# Mutating a nanobody against a sulfur carrier protein

The target is the molybdopterin synthase sulfur carrier subunit from Nostocales.

Target sequence: MSKSAITVTVKLFAAYQEAFKVSELVLEFPNSMPVKAVCDRLIAEHPELSQWRDITRFGINLIFVEPDTLLQDGDEVVLIPPVSGG

Starting nanobody, numbered sequentially along the chain: DVQLVESGGGLVQPGGSLRLSCAASGFTSSILIMGWFRQAPGKEREFIGGILIVLGSEYYAVSVKGRFTISRDNSKNTLYLQMNSLRPEDTAVYYCAADVIIGGSALDTEVYWGQGTLVTVSS

Computed backbone of the complex, before any changes:
């Protein structure tokens, strides 16, 4: 069995961008993980972001999605905390 | 050698229960995520449930929520899947996967898969 994984691009704004000092990350996941796992994975690296966990909205490919929506290979994920200006 | 070995599969009647195990061995780096996936013949591999180890966050597919429970034995590096109220539609090969930190950061990981264990739900 060869490895089977997906790659997603994560666009970072506001507190997430400030914590990571970049506007974009590329992450690898096992196939079909839910999008909320992206947020939890970023919190694992920067625990101070946990304050935003329950109020972050998710976008995939320019469409707002439910947190349980499954990732697909090549997805562009956006984490949208409530303090991001419109 | 890095290995994930699933066990506990078998034949079970509808409405029955089964507990799968995934033993992880040979990992010198931290495991970030462990998860269960399944694949029925002719179908895409489907996410079942998973856990982000450091935060304890658990994730479940809608199709199994309330019927399947993930747990982990901290002392043995073993992930479990308790499957209750089994249905014929749950018949599949069940795979364990691990997303492992390789570069000292939760942003730099590599995915490993087990070989799978067959679960057949049939009367």
């Amino acid at each position: 069995m060869s490895k089977s994984a997906i790659t997603v691009t994560v666009k970072l704004f506001a507190a997430y961008q400030e914590a990571f000092k970049v506007s974009e990350l590329v992450l690898e996941f096992p196939n079909s993980m839910p999008v909320k796992a992206v947020c939890d994975r970023l919190i694992a690296e920067h625990p101070e972001l946990s304050q935003w966990r329950d109020i972050t909205r998710f976008g995939i490919n320019l469409i707002f999605v439910e947190p349980d929506t499954l990732l697909q290979d090549g997805d562009e994920v956006v984490l949208i905390p409530p303090v991001s200006g419109g | 050698d890095v290995q994930l070995v699933e066990s506990g599969g078998g034949l079970v009647q509808p409405g029955g229960s089964l507990r799968l195990s995934c033993a992880a061995s040979g990992f010198t780096s931290s495991i970030l995520i462990m998860g269960w996936f399944r694949q029925a013949p002719g179908k895409e591999r489907e996410f079942i449930g998973g856990i982000l180890i450091v935060l304890g966050s658990e994730y479940y597919a809608v199709s199994v929520k309330g019927r399947f429970t993930i747990s982990r034995d901290n002392s043995k590096n073993t992930l479990y899947l308790q499957m209750n109220s089994l249905r014929p539609e749950d018949t599949a090969v069940y795979y364990c996967a691990a997303d492992v930190i390789i570069g000292g950061s939760a942003l730099d990981t590599e995915v490993y898969w087990g070989q799978g264990t067959l679960v057949t739900v049939s009367s």

Every structure and outcome here is a computed prediction, untested by experiment.

## The CDR2 and CDR3 loops

Step 1. Is the binder mutation L55V, in CDR2, something I'd regret ordering?

Result: Not really; predicted binding is about unchanged. Valine shortens a hydrophobic side chain, but neither version docks reliably. The starting design remains the parent, the best design so far.

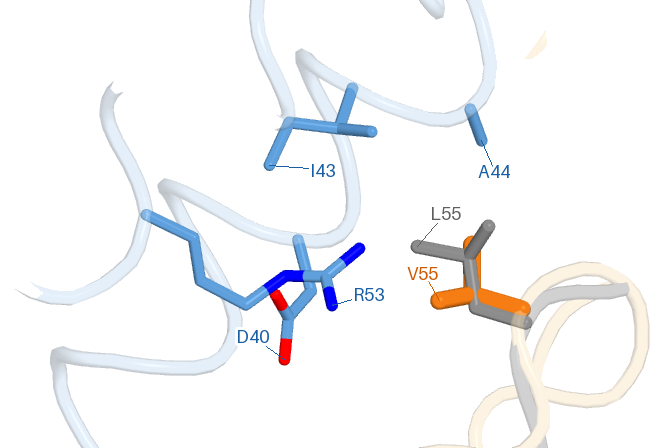
L55V near target D40, I43, A44 and R53, with the old side chain gray, the new one orange and target residues blue. Throughout, dashed lines are the polar contacts of just the one model drawn; the description keeps to bonds found in a majority of the models.

Step 2. Would Y59R in CDR2 with S105R in CDR3 make a stronger or weaker candidate?

Result: Weaker, by prediction. Both mutations add positive charge, but without a settled pose, no contacts explain the decline.

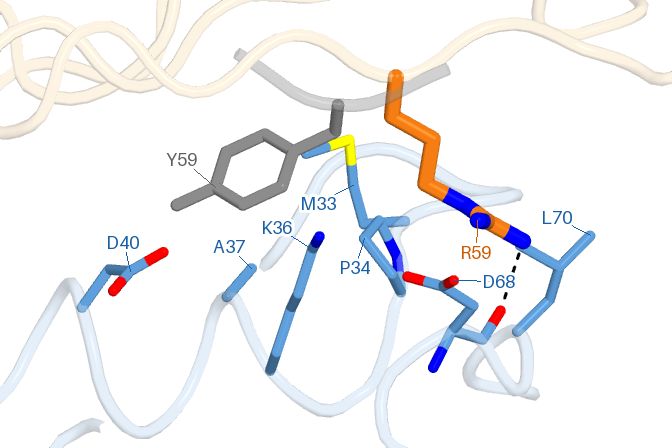
Y59R beside target M33, P34, K36, A37 and D40.

Step 3. Evaluate S57K in CDR2 with E110W in CDR3: better binder, worse or equivalent?

Result: A worse binder, as modelled. The pair adds a positive charge and trades an acid for a bulky ring; placement on the target stays uncertain.

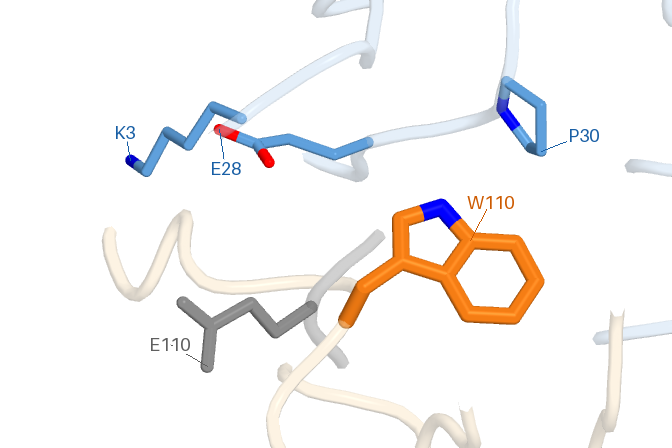
E110W near target K3, E28 and P30.

Step 4. How does V111H in CDR3 look for binding?

Result: Poor; computed binding deteriorates. A polar ring replaces a small hydrophobic group, again with no dependable pose to interpret.

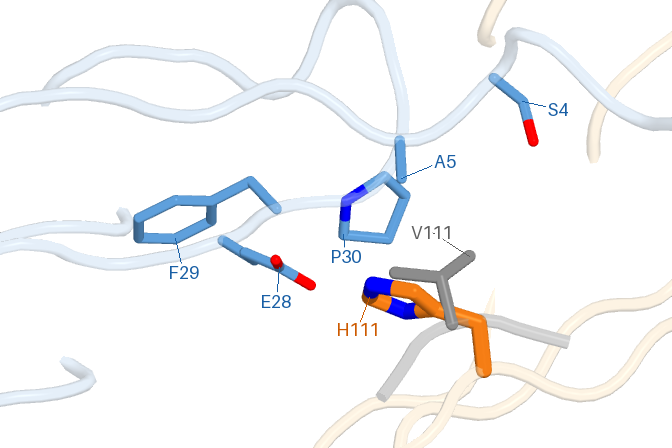
V111H near target A5, E28 and P30.

Step 5. Rank S105N in CDR3 against the parent: which binds more strongly?

Result: The variant is predicted to be stronger and becomes the parent. A defined pose emerges, with binder N105 resting against E45 on a target helix. A polar amide plausibly suits this acidic neighbor, though that contact alone hardly explains why the complex settles.

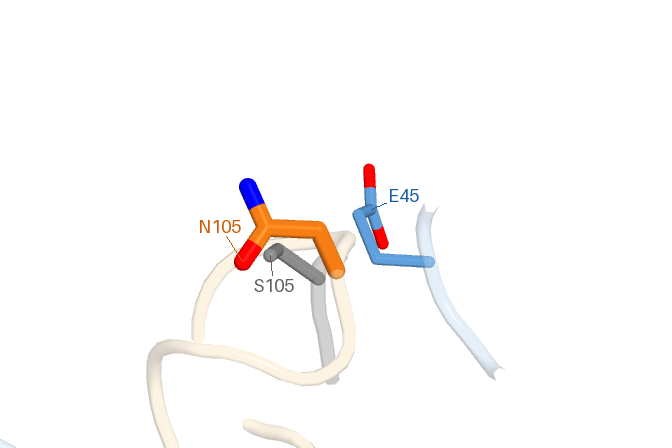
S105N beside target E45.

## Around target R41 and the neighboring strand

Step 6. Would I regret ordering A106S with V111F, both in CDR3?

Result: Probably; predicted binding gets far worse, and the pose becomes unreliable. In the parent, the A106 backbone hydrogen-bonds to target R41 and E45, while binder V111 touches target A5 and P30. Either larger side chain could crowd its site.

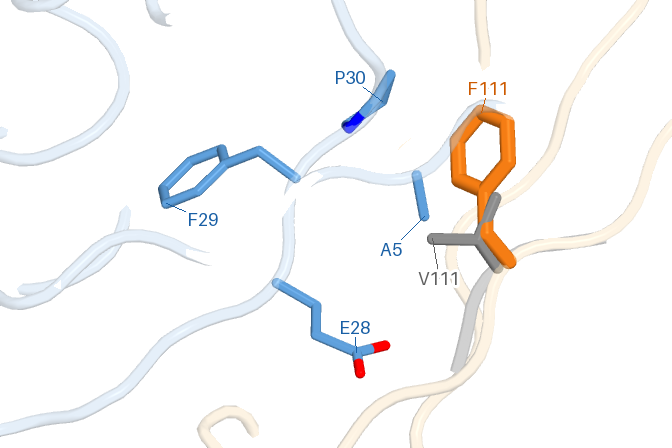
V111F beside target A5, E28, F29 and P30.

Step 7. Would D99M with A106W, both in CDR3, be a stronger or weaker candidate?

Result: Much weaker, the prediction suggests, with no clear docking. Methionine cannot keep the salt bridge from binder D99 to target R41, and tryptophan may push the binder's backbone away from target R41 and E45. Neither effect is isolated.

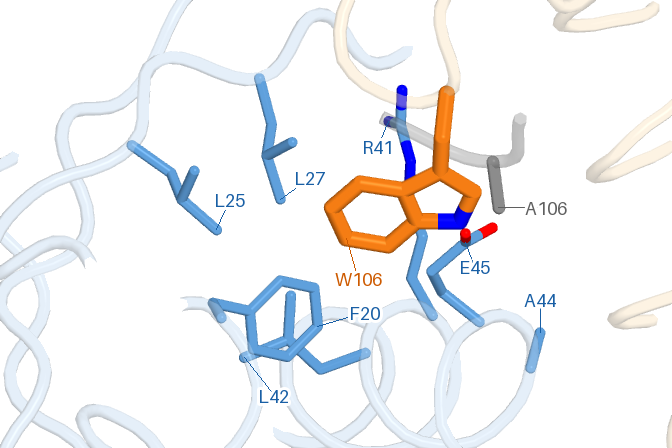
A106W laid onto the parent's pose, near target F20, R41, L42 and E45.

Step 8. Is S29L in CDR1 with E110R in CDR3 better, worse or equivalent?

Result: Worse in predicted binding, and no longer reliably placed. Binder S29 has no consistent partner in the parent, and E110 only grazes target E28, so the contacts leave this loss unexplained.

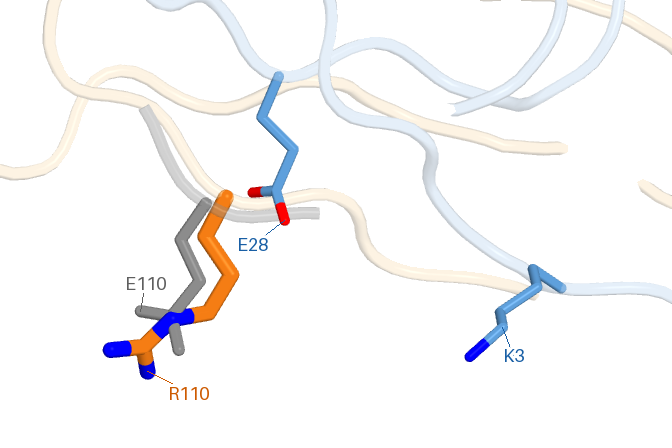
E110R near target K3 and E28.

## The target's F20, L25 and L27 patch

Step 9. How does D99F with L107W, both in CDR3, look for binding?

Result: Very poor; modelled binding falls sharply and the pose is unresolved. Binder L107 had nestled against hydrophobic target F20, L25 and L27. Tryptophan may be too large there, although D99F also removes the charge paired with target R41.

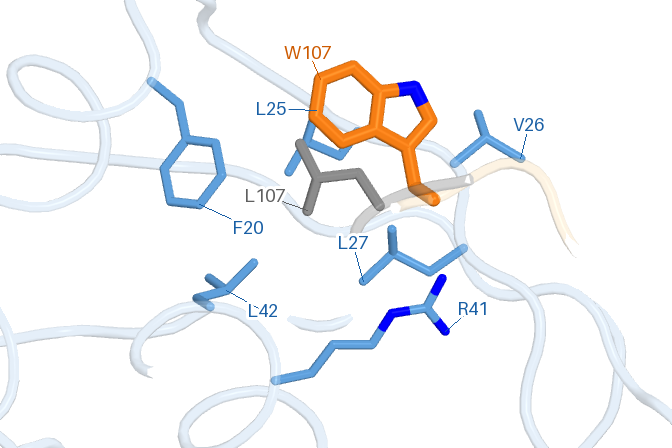
L107W among target F20, L25 and L27.

Step 10. Which binds more strongly, L107F alone or the parent?

Result: The parent, by a wide predicted margin. Phenylalanine is also hydrophobic, yet the variant docks unconvincingly. The patch appears to select for shape, preferring branched leucine to a broad, rigid ring.

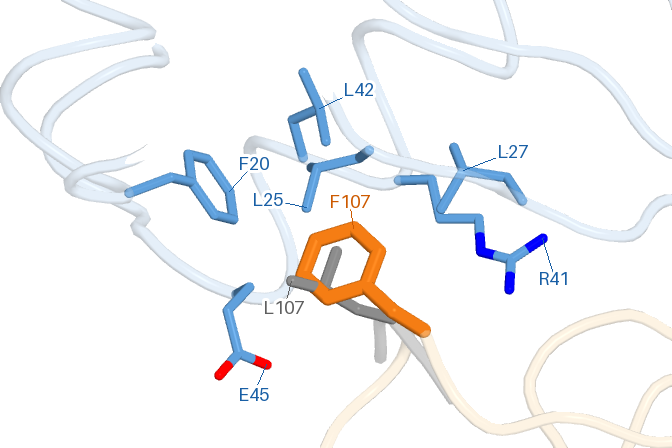
L107F among target F20, L25, L27 and L42.

Step 11. What does L52I in CDR2 with L107M do to affinity?

Result: It greatly lowers predicted affinity, leaving no trustworthy pose. Binder L52 had lain against target D40 and R41. Isoleucine moves the branch toward the backbone, and methionine removes the branch facing the hydrophobic patch; either could spoil a close fit.

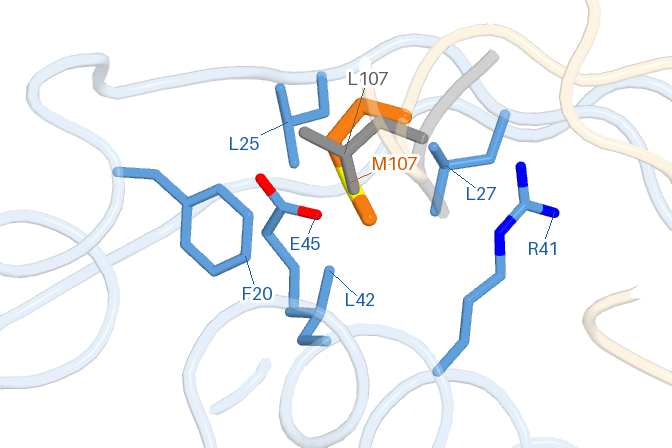
L107M beside target F20, L25 and L27.

## Along the target helix bearing D40 and E45

Step 12. Is L55P in CDR2 with T109V in CDR3 an order I'd regret?

Result: Probably; computed binding is far worse and docking uncertain. In the parent, L55 covers target D40 and I43, and binder T109 hydrogen-bonds to target R41. Proline may distort CDR2, while valine lacks threonine's hydroxyl.

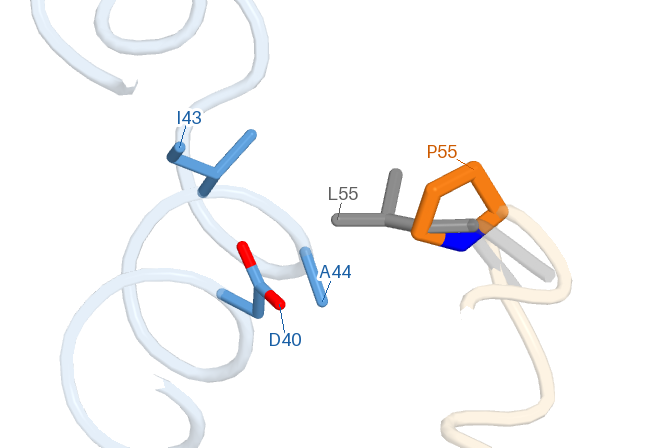
L55P laid onto the parent's pose, near target D40, I43 and A44.

Step 13. Would L52F in CDR2 be a stronger or weaker candidate?

Result: Far weaker, as predicted, with no settled pose. Leucine fits against target D40 and R41, where the helix surface may leave too little room for an aromatic ring.

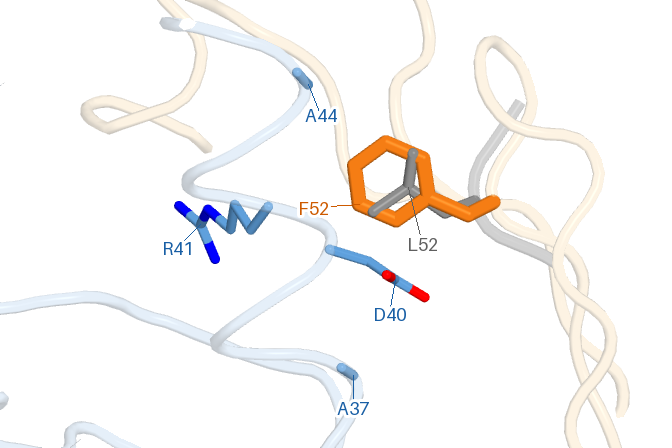
L52F beside target A37, D40, R41 and A44.

Step 14. Evaluate S57R in CDR2 with D99L in CDR3: better, worse or equivalent?

Result: A far better binder by prediction, and the new parent. Binder S57 had hydrogen-bonded to target D40 and R53; R57 lies against both, despite sharing the latter's positive charge. Binder D99 had touched target P30 and formed a salt bridge with target R41. L99 instead leans on that arginine, which binder I33 now also reaches.

Arginine's long hydrocarbon stem can support nonpolar packing, which may outweigh an ion pair that is costly to strip of water. Still, neither mutation can be credited alone.

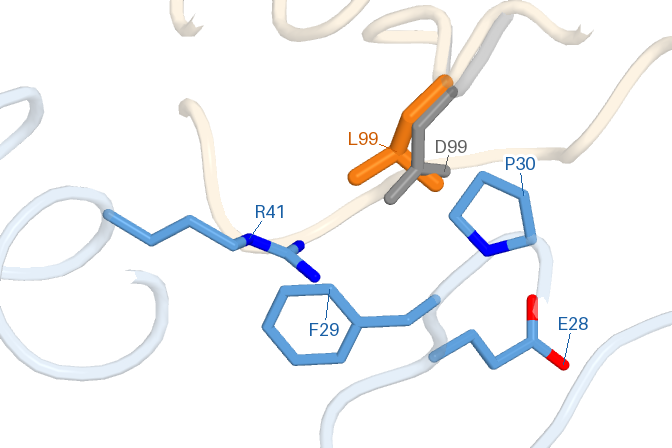
D99L beside target E28, F29, P30 and R41.

Step 15. How does V54S in CDR2 with N105S in CDR3 look for binding?

Result: Promising: predicted binding improves, and both mutations carry forward. Binder V54 had pressed against target A44, which S54 only brushes. The restored binder S105 hydrogen-bonds to target E45, where asparagine simply made contact. That bond may help, but the starting design also has this serine, so its value may depend on context, or the gain may come from V54S.

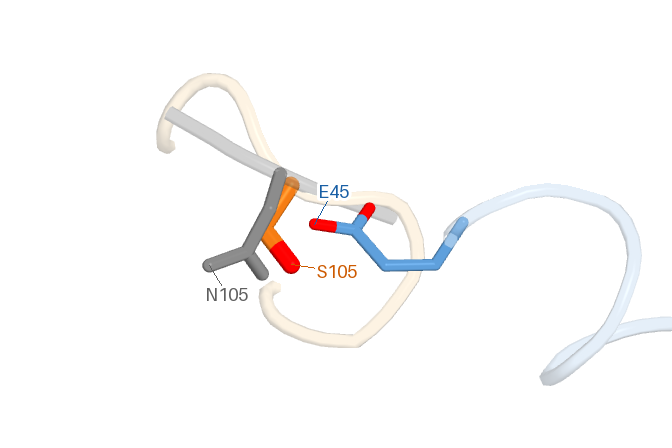
N105S beside target E45.

Step 16. Rank L99Y with T109F, both in CDR3, against the parent: which binds more strongly?

Result: The parent is expected to be much stronger; the variant has no clear placement. Binder L99 had packed against target R41 while binder T109 hydrogen-bonded to it. Two aromatic rings may overcrowd this site, and phenylalanine offers no hydroxyl.

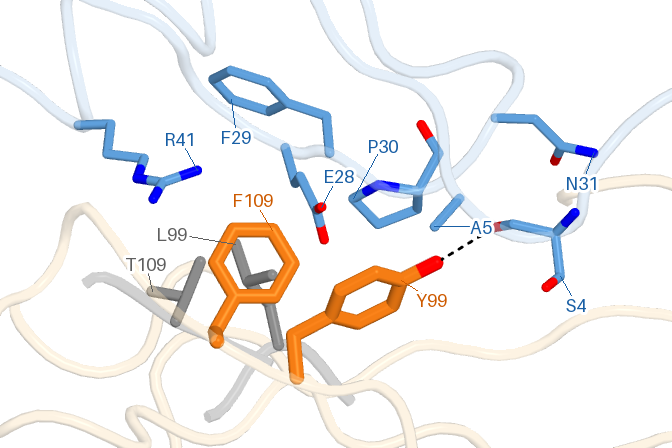
T109F and L99Y near target E28, P30 and R41.

Step 17. What does S105L with T109S, both in CDR3, do to affinity?

Result: It sharply lowers computed affinity. Binder S109 keeps the hydrogen bond to target R41, but binder L105 loses the one to target E45 and finds no steady partner. The backbone bond from binder A106 to target R41 also disappears. This suggests leucine unsettles the loop, though T109S may contribute.

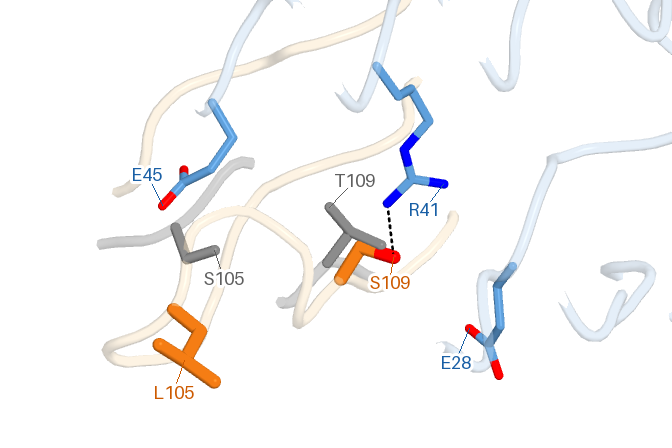
T109S and S105L near target E28, R41 and E45.

## CDR2 beside target D40 and R53

Step 18. Would I regret ordering L55D?

Result: Probably; predicted binding gets far worse. Aspartate gains a salt bridge with target R53 but gives up leucine's packing against target D40 and I43. Binder L52 also loses its packing against target R41, as does binder R57 against target D40. The new ion pair apparently cannot repay that wider loosening.

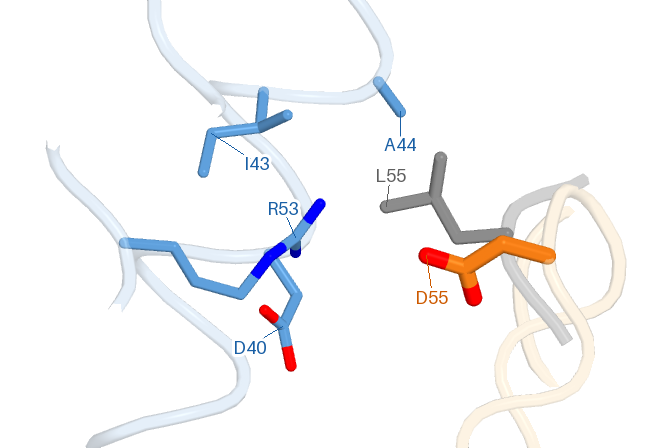
L55D beside target D40, I43, A44 and R53.

Step 19. Would R57H in CDR2 with A97I in CDR3 be a stronger or weaker candidate?

Result: Much weaker in the prediction, with no reliable pose. In this parent, R57 lies against target D40 and R53 and forms a salt bridge with the aspartate, which shorter, mostly neutral histidine is unlikely to keep. Isoleucine may also be too bulky where binder A97 meets target P30.

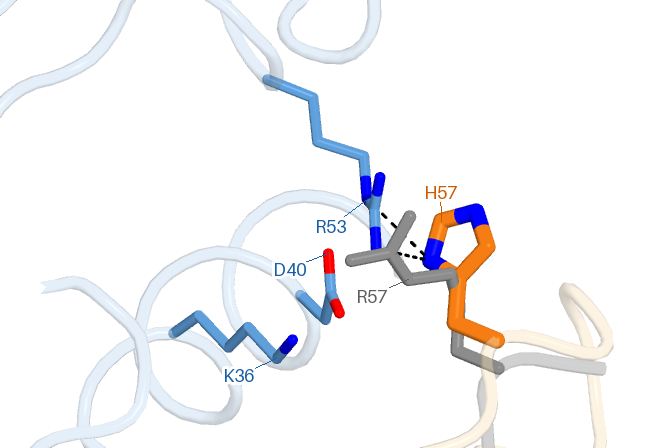
R57H near target K36, D40 and R53.

## The whole interface

The best design comes from step 15 and differs from the start by V54S, S57R and D99L. It has a confidently modelled interface and far better predicted binding.

Final sequence: DVQLVESGGGLVQPGGSLRLSCAASGFTSSILIMGWFRQAPGKEREFIGGILISLGREYYAVSVKGRFTISRDNSKNTLYLQMNSLRPEDTAVYYCAALVIIGGSALDTEVYWGQGTLVTVSS

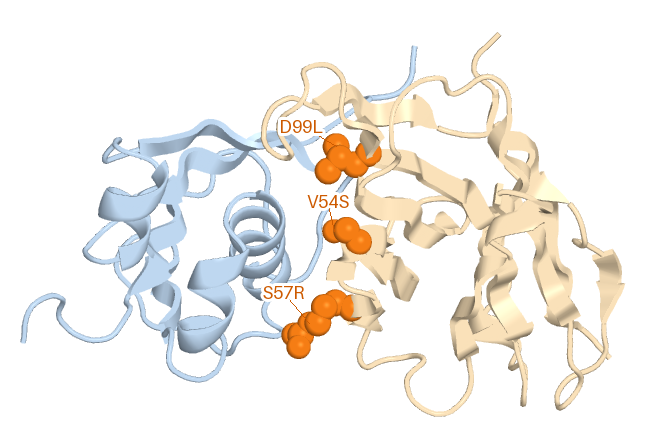
The final complex, with the target pale blue, the binder pale orange and the side chains of V54S, S57R and D99L as orange spheres.

The predictions favor a binder that surrounds target R41 with aliphatic side chains (L32, I33, L52 and L99) and hydrogen bonds from T109 and the A106 backbone. They favor leucine at binder 107 for the target's F20, L25 and L27 patch, leucine at binder 55 for target D40 and I43, and a small polar residue at binder 105 for target E45. Target D40 takes a salt bridge from binder R57 and a hydrogen bond from binder Y59.

Binder A97 and V111, with framework F37, F47 and W113, supply nonpolar cover for the target loop from P30 to P34, though those framework positions are never varied.

The predictions most clearly disfavor phenylalanine at binder 52 or 107 and aspartate at 55. Paired mutations also caution, less specifically, against aromatic rings at binder 99, extra bulk at 97, 106, 109 or 111, and leucine at 105.